User: The target is a predicted Fe-Mo cluster-binding protein of the NifX family, from an unclassified Butyrivibrio: MKYQVALASYSGENIDLHFGRCVKFLIAEITDNANWEYVDEIDTGLACNGGCDHENIEAVAEKISHCKYALSARIGPGAARILLSKGIKALEIENEIDQAIEKLMIYDRARSDRAVVENT

The starting binder is a nanobody: QVQLVESGGGLVQPGGSLRLSCAASGFTVGDSHMTWVRQAPGKGPEWIAVIWSDGFIIRTDSTKGRFTISRDNAKNTLYLQMTSLKPEDTALYYCAKARIEGHRLIITYRGPGTQVTVSS

Predicted starting complex, target first:
């Protein structure tokens, strides 16, 4: 199983940008919720320039519409809703990219699998 | 040995607030990944929020801004602050301890839960 993740990163080391301020997303591909690698960079232009226009947010979402997730330091609820309408789950994670992706893999697996409850 | 006891549920009017508590014994909350889960009648469990042992938090979009997970490591207690409650929030709420296995977050122990009912 493979999926892709758009990363709002200026530094290339941390998830450190607000979604609306990100002009170029790093794209990671995750395999079997175990391994990942960078696969692309996508220039999207700003979603928010003097205001967060629905059409600008949709344009950014279309350019990353192949991604299952988008990670940013922050995203407004309106933008997150537009991303979700394009099949992109937005998550606010402000971590080093390695740590953020490890947490995402755990989150994605927990959503996909039944919860396992063991009383010990 | 391991015990989780939820409290703070009850009947509340729409727009109201509740604070759920989860008192833990037999393990240290601050060294664990912890989660709140709800289950409405006739529905599967729904993850509310997860707090990692390092304090990182992911919240579901449906409760973003209304529900806040937190912990008090000195009291070994997990909390869920719920505001602006709606009828669709009616469910059994339980806290759970989780572990990581092969990049999976597995619920290993849960409490009996506390009922939250939002009704006029």
């Amino acid at each position: 199983m493979k999926y892709q993740v758009a990363l709002a990163s200026y530094s290339g080391e941390n998830i450190d940008l607000h979604f609306g301020r990100c002009v170029k997303f790093l794209i990671a591909e995750i395999t079997d919720n175990a391994n990942w690698e960078y696969v692309d960079e996508i220039d999207t232009g700003l979603a928010c320039n003097g205001g967060c226009d629905h059409e600008n947010i949709e344009a950014v979402a279309e350019k990353i519409s192949h991604c299952k997730y988008a990670l940013s330091a922050r995203i407004g609820p309106g933008a997150a809703r537009i991303l979700l309408s394009k099949g992109i789950k937005a998550l606010e994670i402000e971590n080093e990219i390695d740590q953020a992706i490890e947490k995402l893999m755990i989150y994605d697996r927990a959503r996909s699998d039944r919860a396992v409850v063991e009383n010990t | 040995q391991v015990q989780l006891v939820e409290s703070g549920g009850g009947l509340v009017q729409p727009g109201g607030s509740l604070r759920l508590s989860c008192a833990a014994s037999g393990f240290t909350v601050g060294d664990s990944h912890m989660t709140w889960v709800r289950q409405a009648p006739g529905k599967g469990p729904e993850w509310i929020a997860v707090i990692w042992s390092d304090g990182f938090i992911i919240r579901t979009d449906s409760t973003k801004g209304r529900f806040t997970i937190s912990r008090d490591n000195a009291k070994n207690t997990l909390y869920l602050q719920m505001t602006s409650l709606k009828p669709e929030d009616t469910a059994l709420y339980y806290c759970a301890k989780a572990r990581i296995e092969g990049h999976r977050l597995i619920i290993t122990y849960r409490g009996p839960g506390t009922q939250v009912t939002v009704s006029s």

Where does it sit?

Expert: Mainly along the target helix spanning Glu102 to Arg111. The binder's CDR2 meets target Ile93, Lys103, Ile106 and Tyr107, while CDR3 reaches the helix and the target's C-terminal tail. Numbering is sequential along each chain, without an antibody scheme. All structures and binding effects here come from a prediction model, not from experiments.

User: What does I106E do?

Expert: Binder Ile106, in CDR3, rests against target Val116. The substitution is predicted to be harmless, without gain, so the starting design remains the current lead. Glutamate only grazes target Asn119, suggesting that the hydrophobic contact is dispensable.

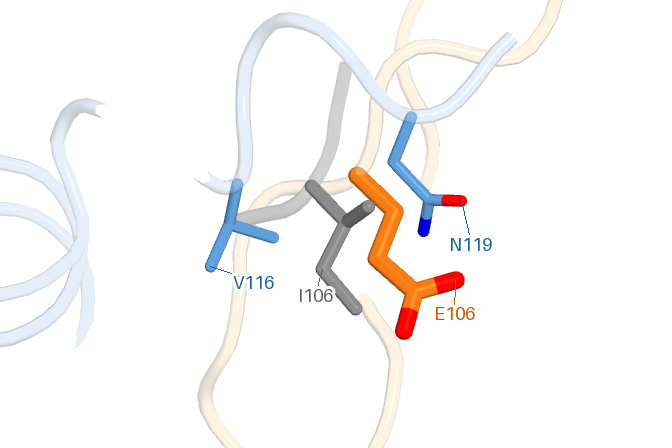
I106E near target Val116 and Asn119, with the old side chain gray, the new one orange and target residues blue. The close-ups each come from a single predicted structure, whose polar contacts are dashed; the text follows the consensus of the predictions, so the two can differ.

User: And D54N+I58G+G102F+I107V?

Expert: In CDR2, Asp54 forms a salt bridge with target Lys103, and Ile58 contacts target Tyr107. In CDR3, Gly102 brushes target Arg109, while Ile107 meets target Val117 and hydrogen-bonds to target Val116, backbone to backbone. This design underperforms in silico and is dropped. It cannot be placed reliably, and no single substitution can be blamed.

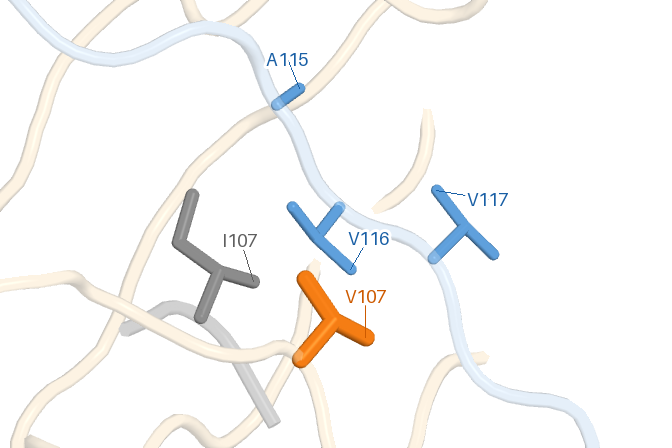
I107V beside target Ala115, Val116 and Val117.

User: What about F56R?

Expert: Phe56 in CDR2 lies against target Ile93 and Lys103. Arginine is predicted to impair binding and is not kept. Its placement is uncertain, but a positive charge probably suits a hydrophobic patch beside lysine poorly.

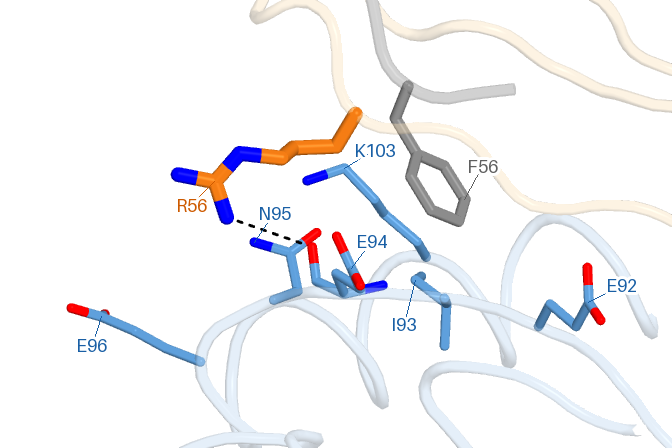
F56R with target Glu92 through Glu96 and Lys103.

User: How does H33P fare?

Expert: His33 in CDR1 has no lasting target contact. The design is level by the score, so the current lead stands. Proline also stays clear of the target, and contacts gained and lost elsewhere, mostly around target Val116, may cancel out.

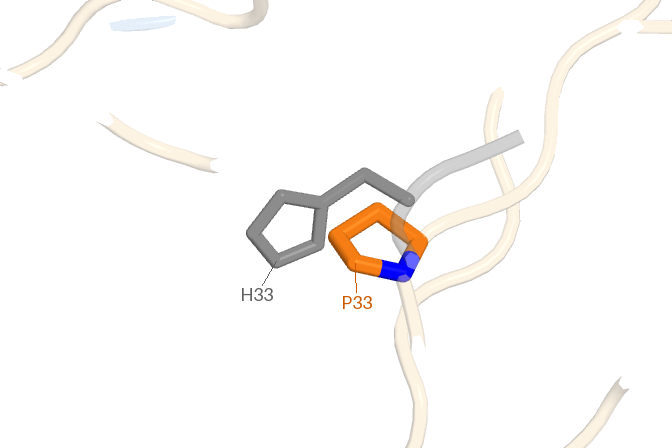
H33P, with no target residue near enough to draw.

User: What happens with H103G?

Expert: His103 in CDR3 leans on target Ala34, and its backbone hydrogen-bonds to target Arg109. Glycine outperforms it in silico, giving a new current lead. The backbone bond survives and the binder shifts: its Pro45, Trp47 and Ile100 gain contact with target Val117, Ile106 and Glu102, respectively, while CDR3 releases target Val116. Removing the side chain may let the loop settle against the helix.

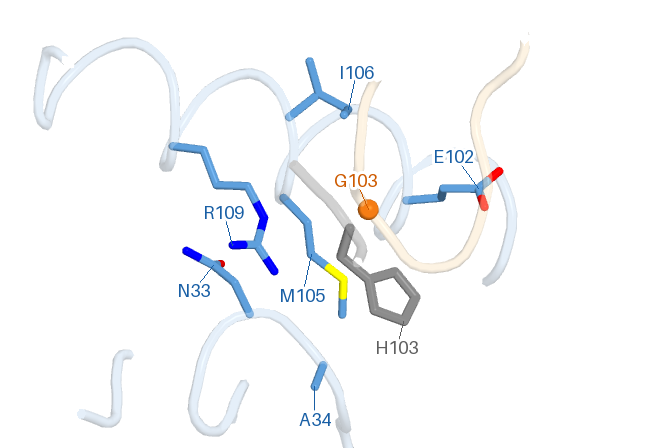
H103G among target Ala34, Glu102, Met105 and Arg109.

User: And G102R on top of that?

Expert: Binder Gly102 hydrogen-bonds through its backbone to target Glu102. Arginine is predicted to improve binding and is carried forward. It makes the same backbone bond, so the contacts do not explain the gain.

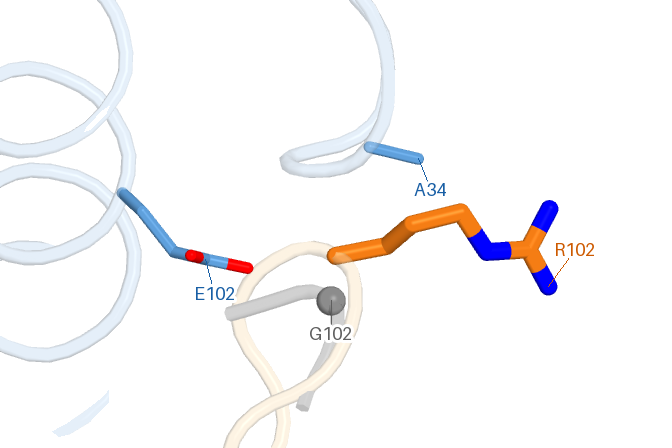
G102R near target Ala34 and Glu102.

User: What does L105Y do?

Expert: Leu105 in CDR3 lightly touches target Ile106. With tyrosine, the design is far less likely to bind, by the model, so leucine stays. The ring only skims target Ile106 and Glu118, leaving so large a loss unexplained.

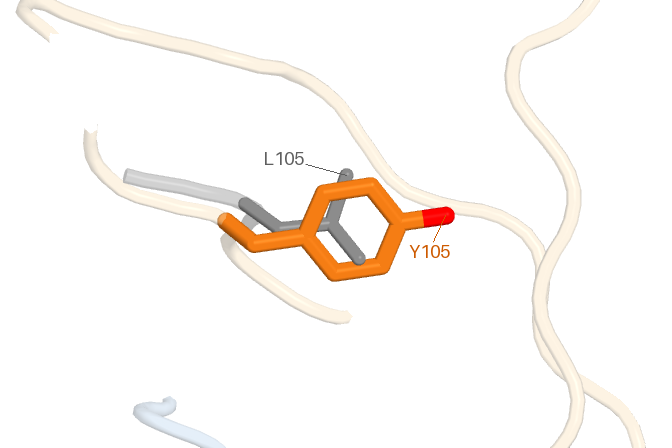
L105Y, with no target residue within drawing range.

User: How about G103V?

Expert: Binder Gly103 makes a backbone hydrogen bond to target Arg109. Valine is predicted to be very harmful and is discarded. It presses against target Met105 and Arg109 without that bond, while binder Ile58 loses target Ile106 and binder Ile100 loses target Glu102. A branched side chain may wedge the loop away.

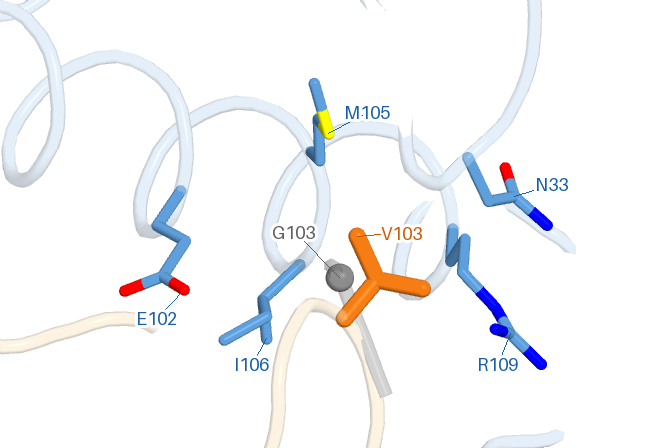
G103V among target Glu102, Met105, Ile106 and Arg109.

User: And G103H?

Expert: This replaces the same glycine, bonded to target Arg109, with the original histidine. The design is far inferior by the score, and glycine stays. Histidine contacts target Ala34 and Met105 and hydrogen-bonds to the former's backbone. The binder moves, gaining salt bridges to target Lys89 and Glu118 but losing some packing by its Trp47 and Ile58. Added polar contacts apparently cannot offset the changed fit.

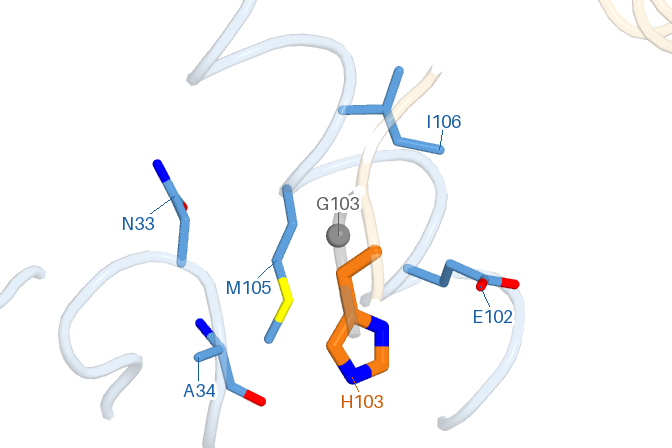
G103H near target Asn33, Ala34 and Met105.

User: What comes of G30S+W52F+F56Y+I100V?

Expert: Gly30 in CDR1 has no stable contact. Binder Trp52 touches target Lys103 and Ile106, binder Phe56 target Ile93 and Lys103, and binder Ile100 target Glu102 and Ile106. Together the substitutions are predicted to be helpful, and this becomes the current lead. Ser30 remains uninvolved and the others keep their partners. A subtly better fit is plausible, but no one substitution earns the credit.

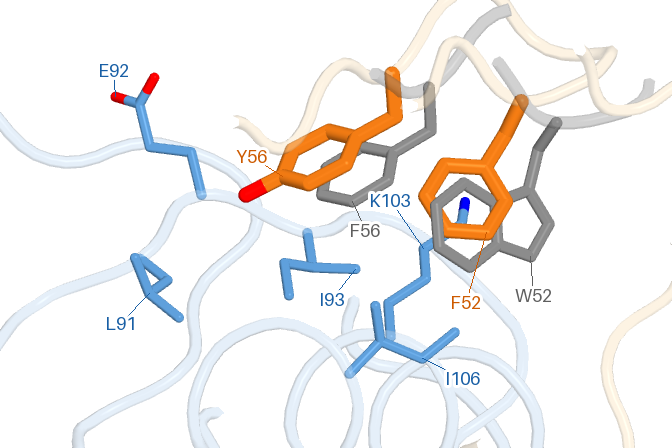
F56Y and W52F with target Ile93, Lys103 and Ile106.

User: And D54A+R102V+R104Y+T108Q?

Expert: Binder Asp54 now bonds with target Asn95 and Lys103, and binder Arg102 with target Asn35 and the backbone of target Asn33. In CDR3, Arg104 lies against target Arg109 despite their like charges, and Thr108 grazes target Thr120. The design underperforms badly in silico and is set aside. No dependable arrangement emerges; lost polar bonds may contribute.

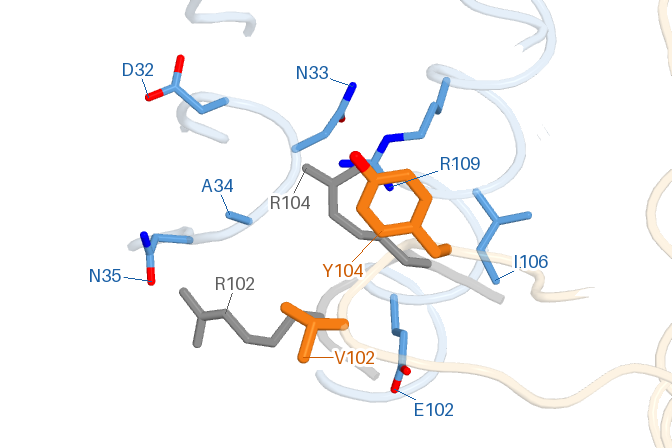
R102V and R104Y near target Asn33, Asn35 and Arg109.

User: What does G103H do in this current lead?

Expert: Here the backbone of binder Gly103 bonds to target Glu102 and Arg109. Histidine is predicted to impair binding and is not adopted. It contacts target Ala34, Met105 and Glu102 but loses target Arg109. The binder shifts and its Trp47 leaves target Ile106 and Ala115, again suggesting that bulk here disturbs the wider interface.

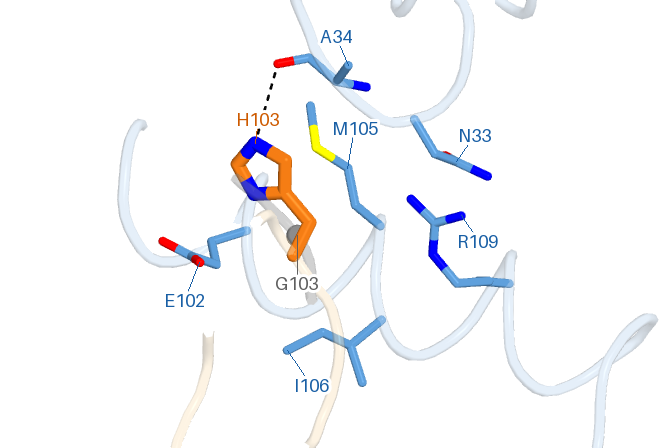
G103H among target Ala34, Glu102, Met105 and Arg109.

User: How does I107T fare?

Expert: Binder Ile107 rests on target Val117 and pairs with the backbone of target Glu118 and Thr120. Threonine is about as likely to bind, by the model, so isoleucine stays. Of those contacts, only the Thr120 bond goes, and binder Pro45 gains a backbone bond to target Val117. Threonine's similar branching may preserve the fit.

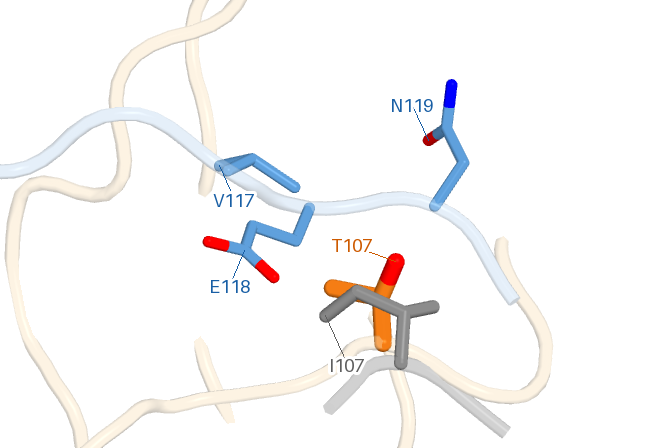
I107T beside target Val117, Glu118 and Asn119.

User: What about T108S?

Expert: Binder Thr108 just reaches target Thr120. The substitution is predicted to be neutral and is not retained. Serine makes the same faint contact, so the methyl group seems unimportant.

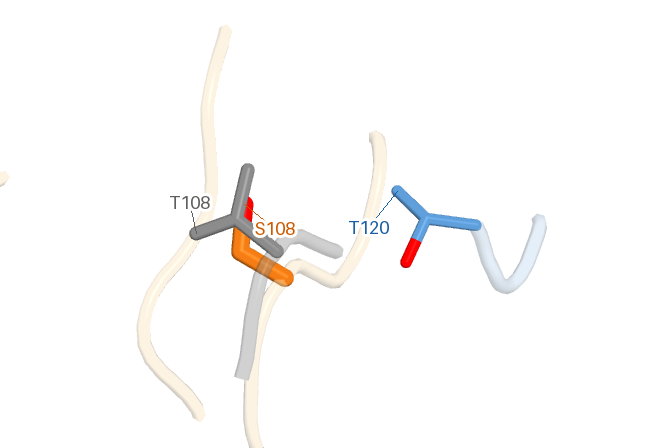
T108S beside target Thr120.

User: And V100I?

Expert: Binder Val100 sits against target Glu102 and Ile106. Restoring isoleucine ties in silico, leaving the current lead unchanged. Those contacts persist, though binder Ile106 loses target Glu118. This suggests I100V was not the main source of the earlier combined gain.

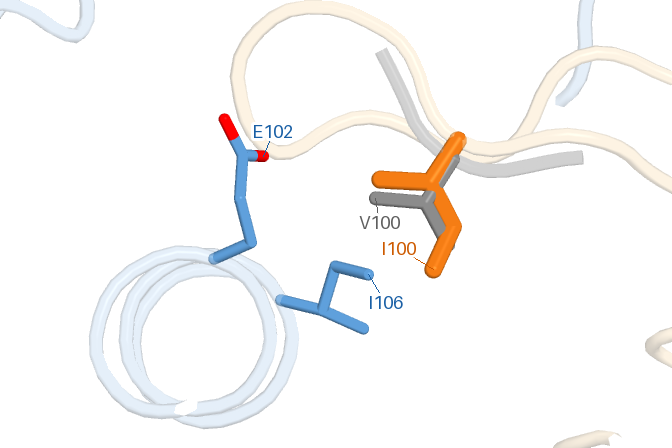
V100I with target Glu102 and Ile106.

User: What does Y56L+I58V+R102F+R104E do?

Expert: Binder Tyr56 covers target Ile93 and Lys103, and binder Ile58 target Lys103, Ile106 and Tyr107. Binder Arg102 bonds to target Asn33 and Asn35, while binder Arg104 adjoins target Arg109. The combination is predicted to impair binding severely and is dropped. The model finds no trustworthy placement, so the cause is unresolved.

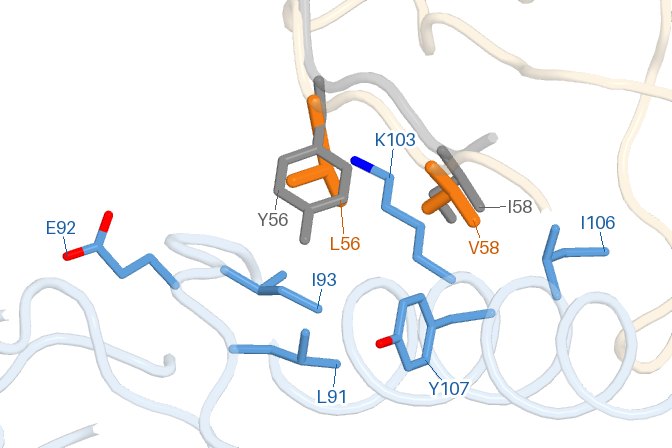
Y56L and I58V near target Ile93, Lys103, Ile106 and Tyr107.

User: Which design is best overall?

Expert: The one carrying G30S+W52F+F56Y+I100V+G102R+H103G: QVQLVESGGGLVQPGGSLRLSCAASGFTVSDSHMTWVRQAPGKGPEWIAVIFSDGYIIRTDSTKGRFTISRDNAKNTLYLQMTSLKPEDTALYYCAKARVERGRLIITYRGPGTQVTVSS

It is far superior to the start by the score, and its interface is predicted with moderate confidence.

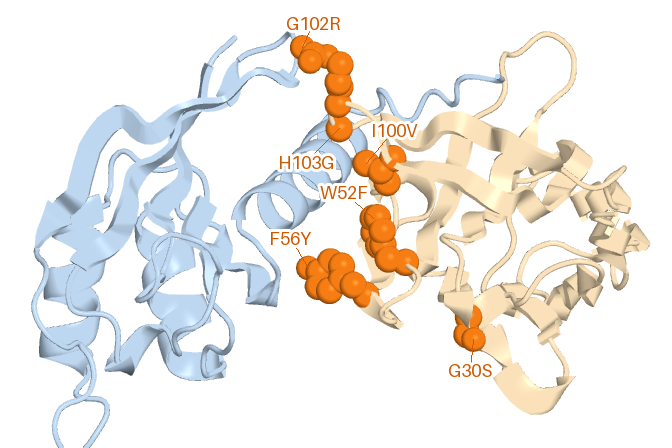
The final complex, with the target pale blue, the binder pale orange and side chains differing from the start as orange spheres.

User: What does this target want from a binder?

Expert: The predictions favor hydrophobic cover over target Ile93 and the helix around Lys103 and Ile106. The binder supplies it through aromatics at 47, 52 and 56, isoleucine at 58, and valine or isoleucine at 100, while its Asp54 pairs with target Lys103. In CDR3, glycine at 103 and arginine at 102 each bring a predicted gain. The target's tail is held by framework Val37, Pro45 and Trp47 and by the backbone of binder residues 105 and 107.

Binder positions 33, 106, 107 and 108 tolerate the single substitutions tried. The predictions disfavor histidine or valine at binder position 103, arginine at 56 and tyrosine at 105. Combinations replacing binder Asp54, Ile58 or Arg104 also fare poorly, though those substitutions are never tried alone.